# Interface edits in an antibody Fv designed against Tax1-binding protein 3

The surface of Tax1-binding protein 3 covered by this antibody Fv combined an exposed tryptophan with a highly charged neighborhood. Basic residues on a helix led into a loop bearing both charges, and adjoining strands contributed glutamate and arginine.

Target sequence: MALSLPSRLRLLQGTQTTHLLSIPTHPQLAFYLCQQRVEIHKLRQGENLILGFSIGGGIDQDPSQNPFSEDKTDKGIYVTRVSEGGPAEIAGLQIGDKIMQVNGWDMTMVTHDQARKRLTKRSEEVVRLLVTRQSLQKAVQQSMLS

Starting Fv sequences: VH: QVQLQESGPGLVKPSETLSLTCTVSGFSISSTDWHWVRQAPGKGLEWLGVITSDGDTKYNTPFTSRLTISVDTSKNQFSLKLSSVTAADTAVYYCARQKDTYFDHWGQGTLVTVSS VL: EIVLTQSPDFQSVTPKEKVTITCRASQSVSKYLHWYQQKPDQSPKLLIKHANELVSGIPSRFSGSGSGTDFTLTINSLEAEDAATYYCQQGYDPPSTFGQGTKLEIK

Folding the sequences together gives this model.
């Protein structure tokens, strides 16, 4: 076994299937933050470019209203809705994802409106997101990563 | 037809501030991001920084203490100021329009010489 | 910062021959690698976007390939007007960076 990733509770890039489905027993459920890269190709409708998702958060918003974060002081941008069949769903974006970057621009310390503007630039037909995602992780997978 | 034109003094004394303006015609400056790139004589292209229509900026690391990029949407212009110049800042300065992740339109470039 | 390294720095080439220029990125830039041509005393001109998409108005003898870290610009049947310096540029992550340039001369 040659898997030797750096310590930290590793942030994994790309598509991940790391789950410990909740079974009502003694096995512990652990949540881990995984980095995902999501590339959304906007859908052109006339002069509009459609993303197919909605956001919440921002440094000007009440962070306690984020239902997806354990840290109720987190003022980050998070995904609140993903339209069925839309560009964001096709790209693998999920409700509850925290958006860290859009096309290299930081999203962790911005107002809600700044975040919306960075996502909806008409000059950008593709947005490359860096997100962090909570996921359940099986104990078996965790032992294999050591 | 989109056109970009750099303007400003061609000669700047050492320790002073280099100041350039890019005038954009045929396209609204509010619609995308705008860049400054320079090229020292006989050398390669060096990216300096970018400004968004909302005034957010990002600068290449060696220039963060000396470079200011600003935008004036009412004049459809954006500008560069580089303080404390030396002979190493002698270059042709280009403004460029961002489309997607590349630069599809460039100004003609203006030579700025730093000399006493 | 993503460093782009071009090869070769300089090449003297006979007309009608095929020319290959490479660009290697220090980390993946996906397909967000673009190629420019710059003739003496002129501003850069976009040739190829997204690694392999030829820009409208650019002769079909130019082509690009690659993704991730290794990219190639190819000029089939080189012409005298192709004498210029060529740059790759990444727009994947700020700061945007350029390769050091490849100067082509015609023998």
């Amino acid at each position: 076994m040659a898997l030797s990733l750096p310590s930290r509770l590793r942030l994994l890039q790309g598509t991940q299937t790391t789950h410990l489905l909740s079974i009502p027993t003694h096995p512990q459920l652990a949540f881990y933050l995984c980095q995902q890269r999501v590339e959304i190709h906007k859908l052109r409708q006339g002069e509009n470019l459609i993303l197919g998702f909605s956001i919440g958060g921002g440094i000007d918003q009440d962070p306690s209203q984020n239902p997806f974060s354990e840290d109720k002081t987190d003022k980050g941008i998070y995904v609140t809705r993903v339209s069925e069949g839309g560009p964001a769903e096709i790209a693998g974006l999920q409700i509850g994802d925290k958006i860290m970057q859009v096309n290299g621009w930081d999203m962790t310390m911005v107002t809600h409106d700044q975040a919306r503007k960075r996502l909806t630039k008409r000059s950008e037909e593709v947005v490359r997101l860096l997100v962090t995602r909570q996921s359940l992780q099986k104990a078996v997978q965790q032992s294999m990563l050591s | 037809q989109v056109q970009l034109q750099e303007s400003g003094p061609g000669l700047v004394k050492p320790s002073e501030t280099l100041s350039l303006t890019c005038t954009v015609s045929g396209f609204s400056i509010s619609s995308t991001d705008w860049h400054w790139v320079r090229q020292a004589p006989g050398k390669g292209l060096e990216w300096l920084g970018v400004i968004t229509s909302d005034g957010d900026t990002k600068y290449n690391t060696p220039f963060t203490s000396r470079l200011t990029i600003s935008v004036d949407t009412s004049k459809n212009q954006f500008s560069l100021k580089l303080s404390s110049v030396t002979a190493a800042d002698t270059a042709v300065y280009y403004c460029a329009r961002q489309k997607d992740t590349y630069f599809d339109h460039w100004g003609q470039g203006t030579l700025v010489t730093v000399s006493s | 910062e993503i460093v782009l390294t071009q090869s070769p720095d300089f090449q003297s080439v006979t007309p009608k021959e095929k020319v290959t220029i490479t660009c290697r990125a220090s980390q993946s830039v996906s397909k967000y690698l673009h190629w420019y041509q710059q003739k003496p005393d002129q501003s850069p001109k976009l040739l190829i976007k997204h690694a392999n998409e030829l820009v409208s108005g650019i002769p079909s003898r130019f082509s690009g390939s690659g993704s991730g870290t290794d990219f190639t610009l190819t000029i089939n049947s080189l012409e005298a007007e192709d004498a210029a310096t060529y740059y790759c540029q990444q727009g994947y992550d700020p700061p945007s960076t350029f390769g050091q340039g490849t100067k082509l001369e015609i023998k």

All structures and binding changes were computed predictions rather than laboratory measurements. Residues were numbered sequentially along each chain, not by an antibody scheme. Each mutant was made from and compared with the reference, meaning the best design up to that point.

In the starting model, CDR-H2 lay against target W105 and formed salt bridges with target K117 and R118. CDR-H1 and CDR-H3 met the target loop around S123, while the light chain covered target E39, G104 and R128.

## 1. Heavy-chain T57S

Heavy-chain T57, in CDR-H2, only grazed target W105. Replacing it with serine left predicted binding essentially unchanged, and the edit was not kept. Serine made the same marginal contact, suggesting that the threonine methyl group contributed little.

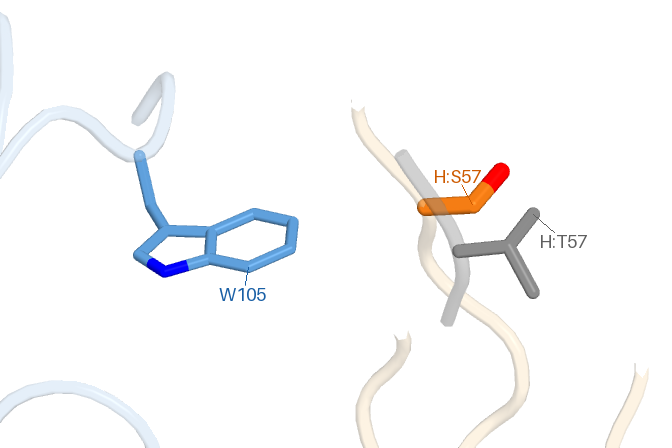
Heavy-chain T57S beside target W105, with the old side chain in gray, the new one in orange and the target in blue. Here and below, any dashes link polar atoms that lie close in one sampled model; the text goes by what most predictions agree on, which may be fewer bonds.

## 2. Heavy-chain D100N

Heavy-chain D100, in CDR-H3, shared a backbone-to-backbone hydrogen bond with target S123. Asparagine was predicted to weaken binding greatly, and the reference stood. The mutant could not be placed reliably on the target. Because asparagine is close to aspartate in size but neutral, the carboxylate may have mattered in a way the backbone contact did not explain.

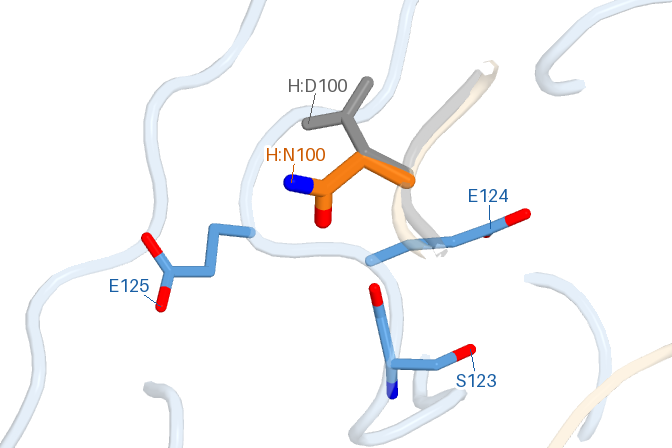
Heavy-chain D100N overlaid on the reference pose, with target S123, E124 and E125.

## 3. Heavy-chain D54S

In CDR-H2, heavy-chain D54 formed a salt bridge with K117 on the target helix. Predicted binding was much weaker with serine, so aspartate stayed. No dependable bound arrangement emerged, but loss of the charge pair was a likely cause, since a short, neutral hydroxyl is a poor substitute opposite lysine.

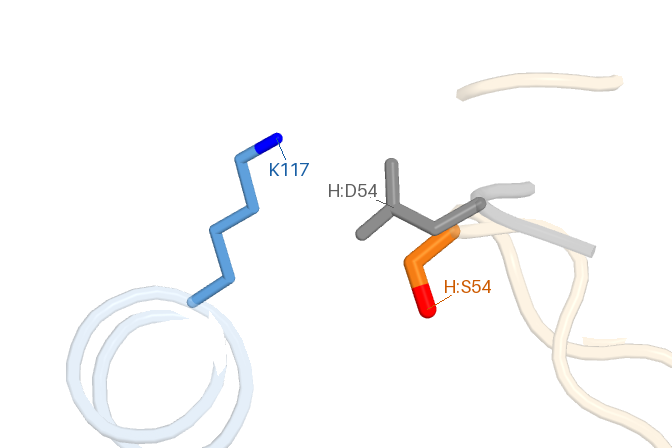
Heavy-chain D54S overlaid on the reference pose, with target K117.

## 4. Heavy-chain D100S

This edit put serine in place of heavy-chain D100, the backbone partner of target S123. It was strongly disfavored by the calculation and was dropped. The mutant's contacts remained uncertain. Serine and asparagine can both form hydrogen bonds, so their shared result pointed to a need for aspartate's charge or particular bonding geometry.

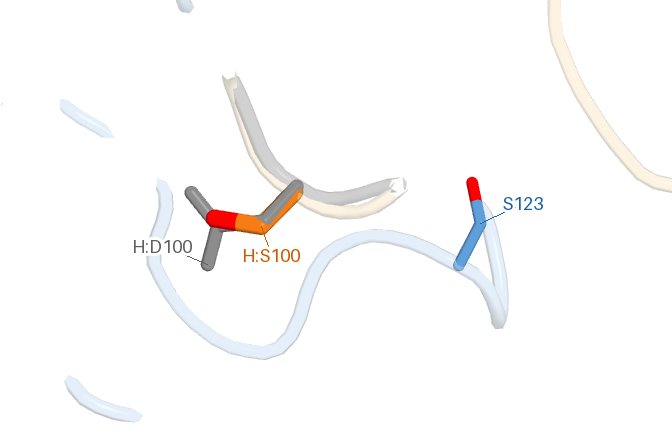
Heavy-chain D100S overlaid on the reference pose, with target S123.

## 5. Heavy-chain T101L

Heavy-chain T101, in CDR-H3, made only glancing contact with target R128. The modelled interaction got weaker with leucine, and threonine was retained. The complex was too uncertain to show why. A larger, nonpolar side chain may have suited this charged surface poorly or altered the shape of CDR-H3.

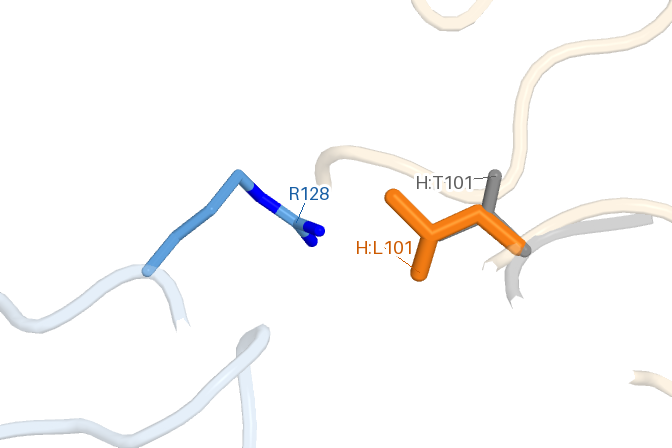
Heavy-chain T101L overlaid on the reference pose, with target R128.

## 6. Heavy-chain D33S

Heavy-chain D33, in CDR-H1, formed a salt bridge with target K121 but also lay near the like charge of target E124. Serine was computed to be highly unfavorable and was not adopted. Although no trustworthy structure resulted, the outcome suggested that attraction to the lysine outweighed any repulsion from the glutamate.

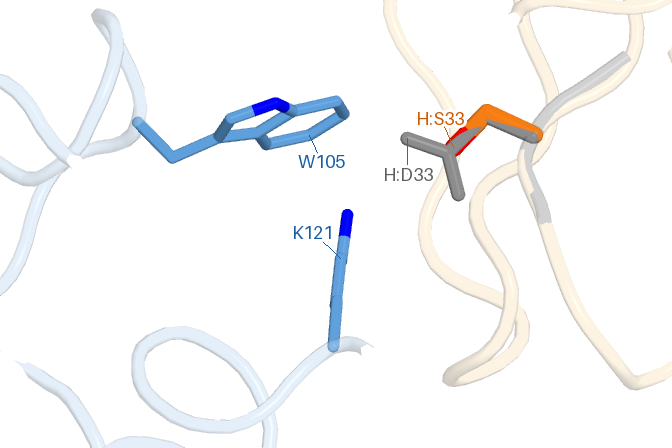
Heavy-chain D33S overlaid on the reference pose, with target W105 and K121.

## 7. Light-chain P94F

Light-chain P94, in CDR-L3, rested against target G104. Phenylalanine was predicted to strengthen binding, and this mutant became the reference. The ring kept the glycine contact and also reached target W105, probably burying more nonpolar surface. Elsewhere, heavy-chain D100 gained a hydrogen bond to the backbone of target E125, while coming near that residue's negative charge.

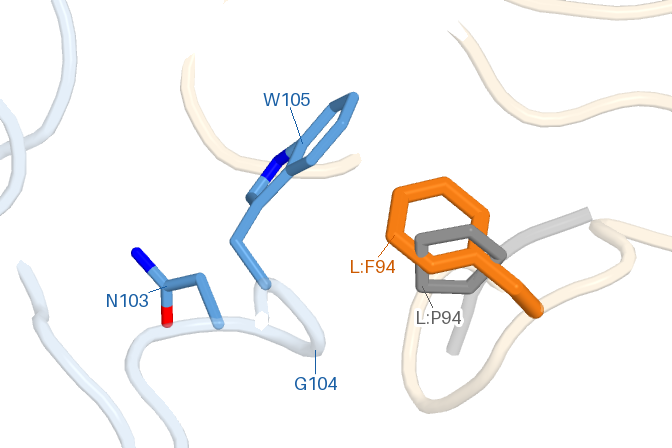
Light-chain P94F with target N103, G104 and W105.

## 8. Heavy-chain S31D

Heavy-chain S31, in CDR-H1, lightly brushed target S123. Aspartate was favored by the calculation and was carried forward with light-chain P94F. It touched that serine just as lightly, so direct contacts did not explain the gain. Longer-range attraction to target K121 and R122 was one possibility.

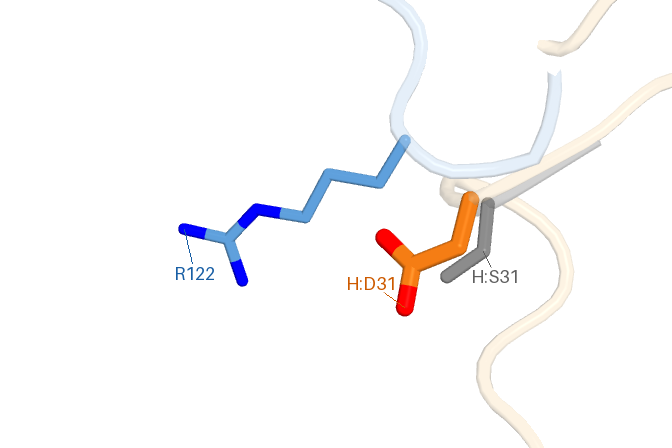
Heavy-chain S31D with target R122.

## 9. Heavy-chain D100S

In the updated reference, heavy-chain D100 was hydrogen-bonded to the backbone of target S123 and E125, close to the latter's carboxylate. Serine again made predicted binding much weaker and was discarded. The mutant had no well-defined position on the target. Any relief of charge repulsion apparently failed to make up for losing aspartate's fit to the loop backbone.

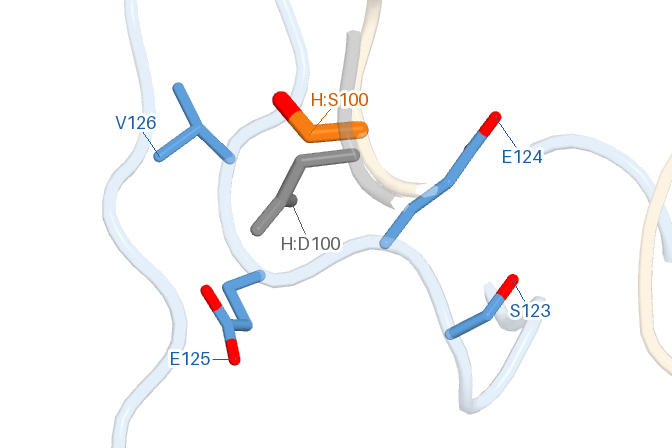
Heavy-chain D100S with target S123, E124, E125 and V126.

## 10. Heavy-chain K99Y

Heavy-chain K99, in CDR-H3, scarcely reached target S123 and E125. With tyrosine the modelled interaction got stronger, and the edit joined the reference. The new side chain lay against both residues and formed a hydrogen bond with the glutamate. A broad ring tipped with a hydroxyl seemed to suit this loop better than a flexible lysine whose charge had found no close partner on the target.

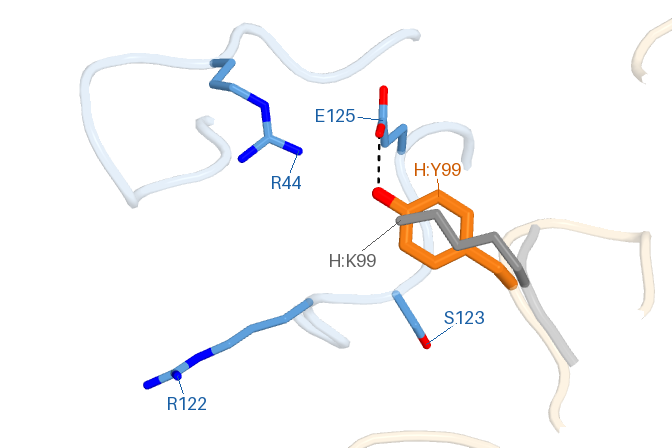
Heavy-chain K99Y with target R44, R122, S123 and E125.

## 11. Heavy-chain V50L

Heavy-chain V50, in CDR-H2, sat against target W105. Leucine was computed to be unfavorable, so valine remained. Leucine still contacted the tryptophan, but heavy-chain K58 lost a hydrogen bond to the backbone of target G104. The longer side chain may have disturbed an already close fit around this loop.

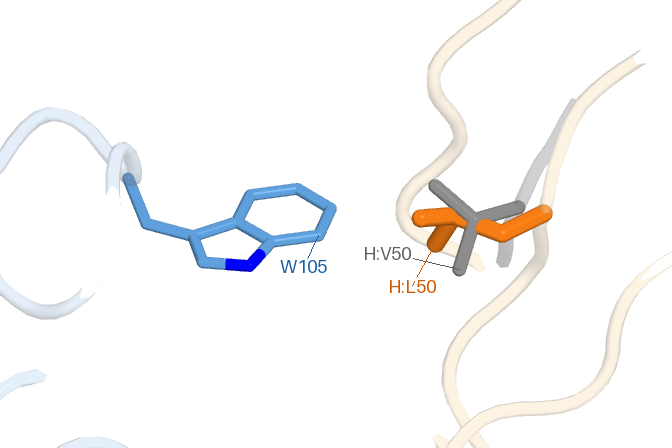
Heavy-chain V50L with target W105.

## 12. Light-chain Y32W

Light-chain Y32, in CDR-L1, hydrogen-bonded to target E39 and lay across both that residue and target R128. Tryptophan was predicted to weaken binding and was not retained. It preserved those contacts and added target V126, but light-chain Y92 lost its packing against target R128, and heavy-chain K58 lost its hydrogen bond to target G104. Accommodating the larger ring probably cost more elsewhere than it gained locally.

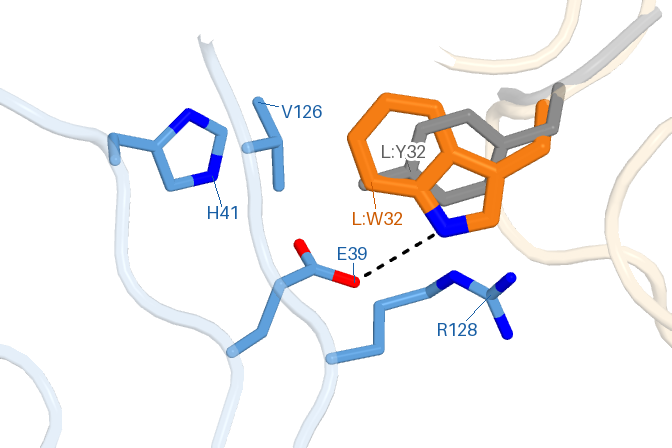
Light-chain Y32W with target E39, H41, V126 and R128.

## 13. Light-chain F94P

Light-chain F94, which covered target G104 and W105, was returned to proline. Predicted binding was weaker, and phenylalanine stayed. Proline contacted only the glycine, supporting the inference that reaching the tryptophan underlay the aromatic ring's advantage.

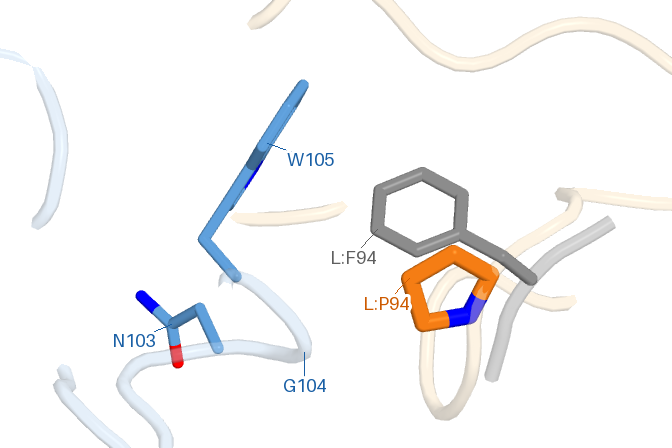
Light-chain F94P with target N103, G104 and W105.

## 14. Heavy-chain T32H

Heavy-chain T32, in CDR-H1, formed a hydrogen bond with target S123. Histidine was computed to be favorable, and the mutant became the reference. Its ring rested against the serine in place of that bond. Next to it, heavy-chain D31 now lay against target R122, gaining a salt bridge and a hydrogen bond to the arginine's backbone. The benefit may therefore have been partly indirect, arising from better placement of the neighboring aspartate.

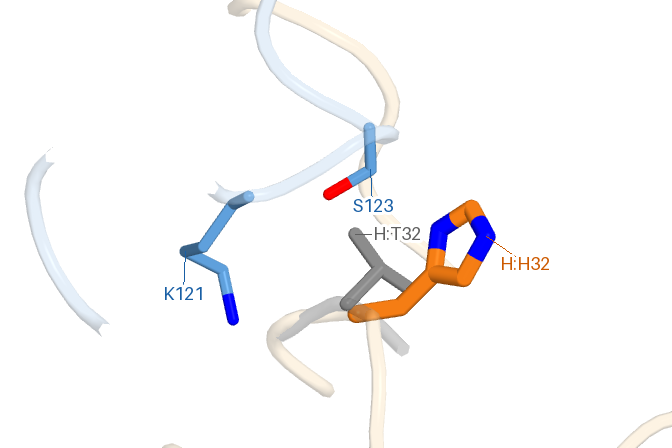
Heavy-chain T32H with target K121 and S123.

## The best design and what the target favored

The best design combined heavy-chain S31D/T32H/K99Y with light-chain P94F. Its predicted binding was much stronger than that of the starting Fv, and its interface was modelled with confidence.

Final Fv sequences: VH: QVQLQESGPGLVKPSETLSLTCTVSGFSISDHDWHWVRQAPGKGLEWLGVITSDGDTKYNTPFTSRLTISVDTSKNQFSLKLSSVTAADTAVYYCARQYDTYFDHWGQGTLVTVSS VL: EIVLTQSPDFQSVTPKEKVTITCRASQSVSKYLHWYQQKPDQSPKLLIKHANELVSGIPSRFSGSGSGTDFTLTINSLEAEDAATYYCQQGYDFPSTFGQGTKLEIK

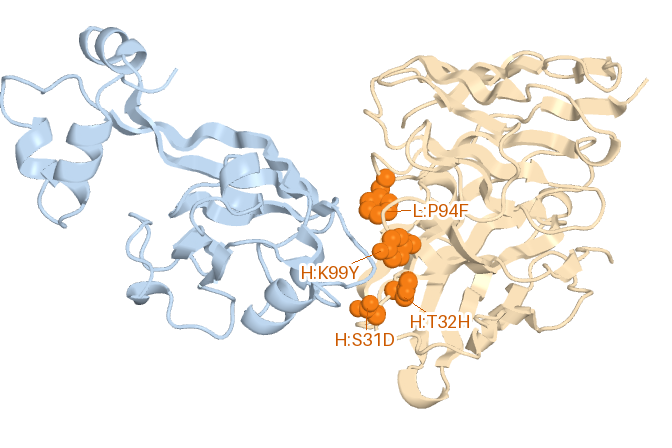
The whole final complex, with the target in pale blue, the binder in pale orange and the side chains that differ from the start as orange spheres.

The predictions favored acidic side chains facing the target's basic residues: heavy-chain D54 opposite K117, D33 opposite K121 and D31 opposite R122. Along the target loop at S123 and E125, they favored heavy-chain D100 for bonding to the backbone, together with the polar rings of heavy-chain H32 and Y99. Histidine was tested only with heavy-chain D31 present. Around target W105, they preferred an aromatic ring at light-chain position 94 and a compact valine at heavy-chain position 50. Light-chain Y32 and Y92 carried the contacts with the target strands at E39 and R128.

The calculations most strongly disfavored the neutral replacements tried for heavy-chain D33, D54 and D100, even where a target glutamate lay nearby. They also argued against leucine at heavy-chain positions 50 and 101, tryptophan at light-chain position 32 and proline at light-chain position 94. Added bulk was favored where it extended contact with the target without costing interactions elsewhere in the interface.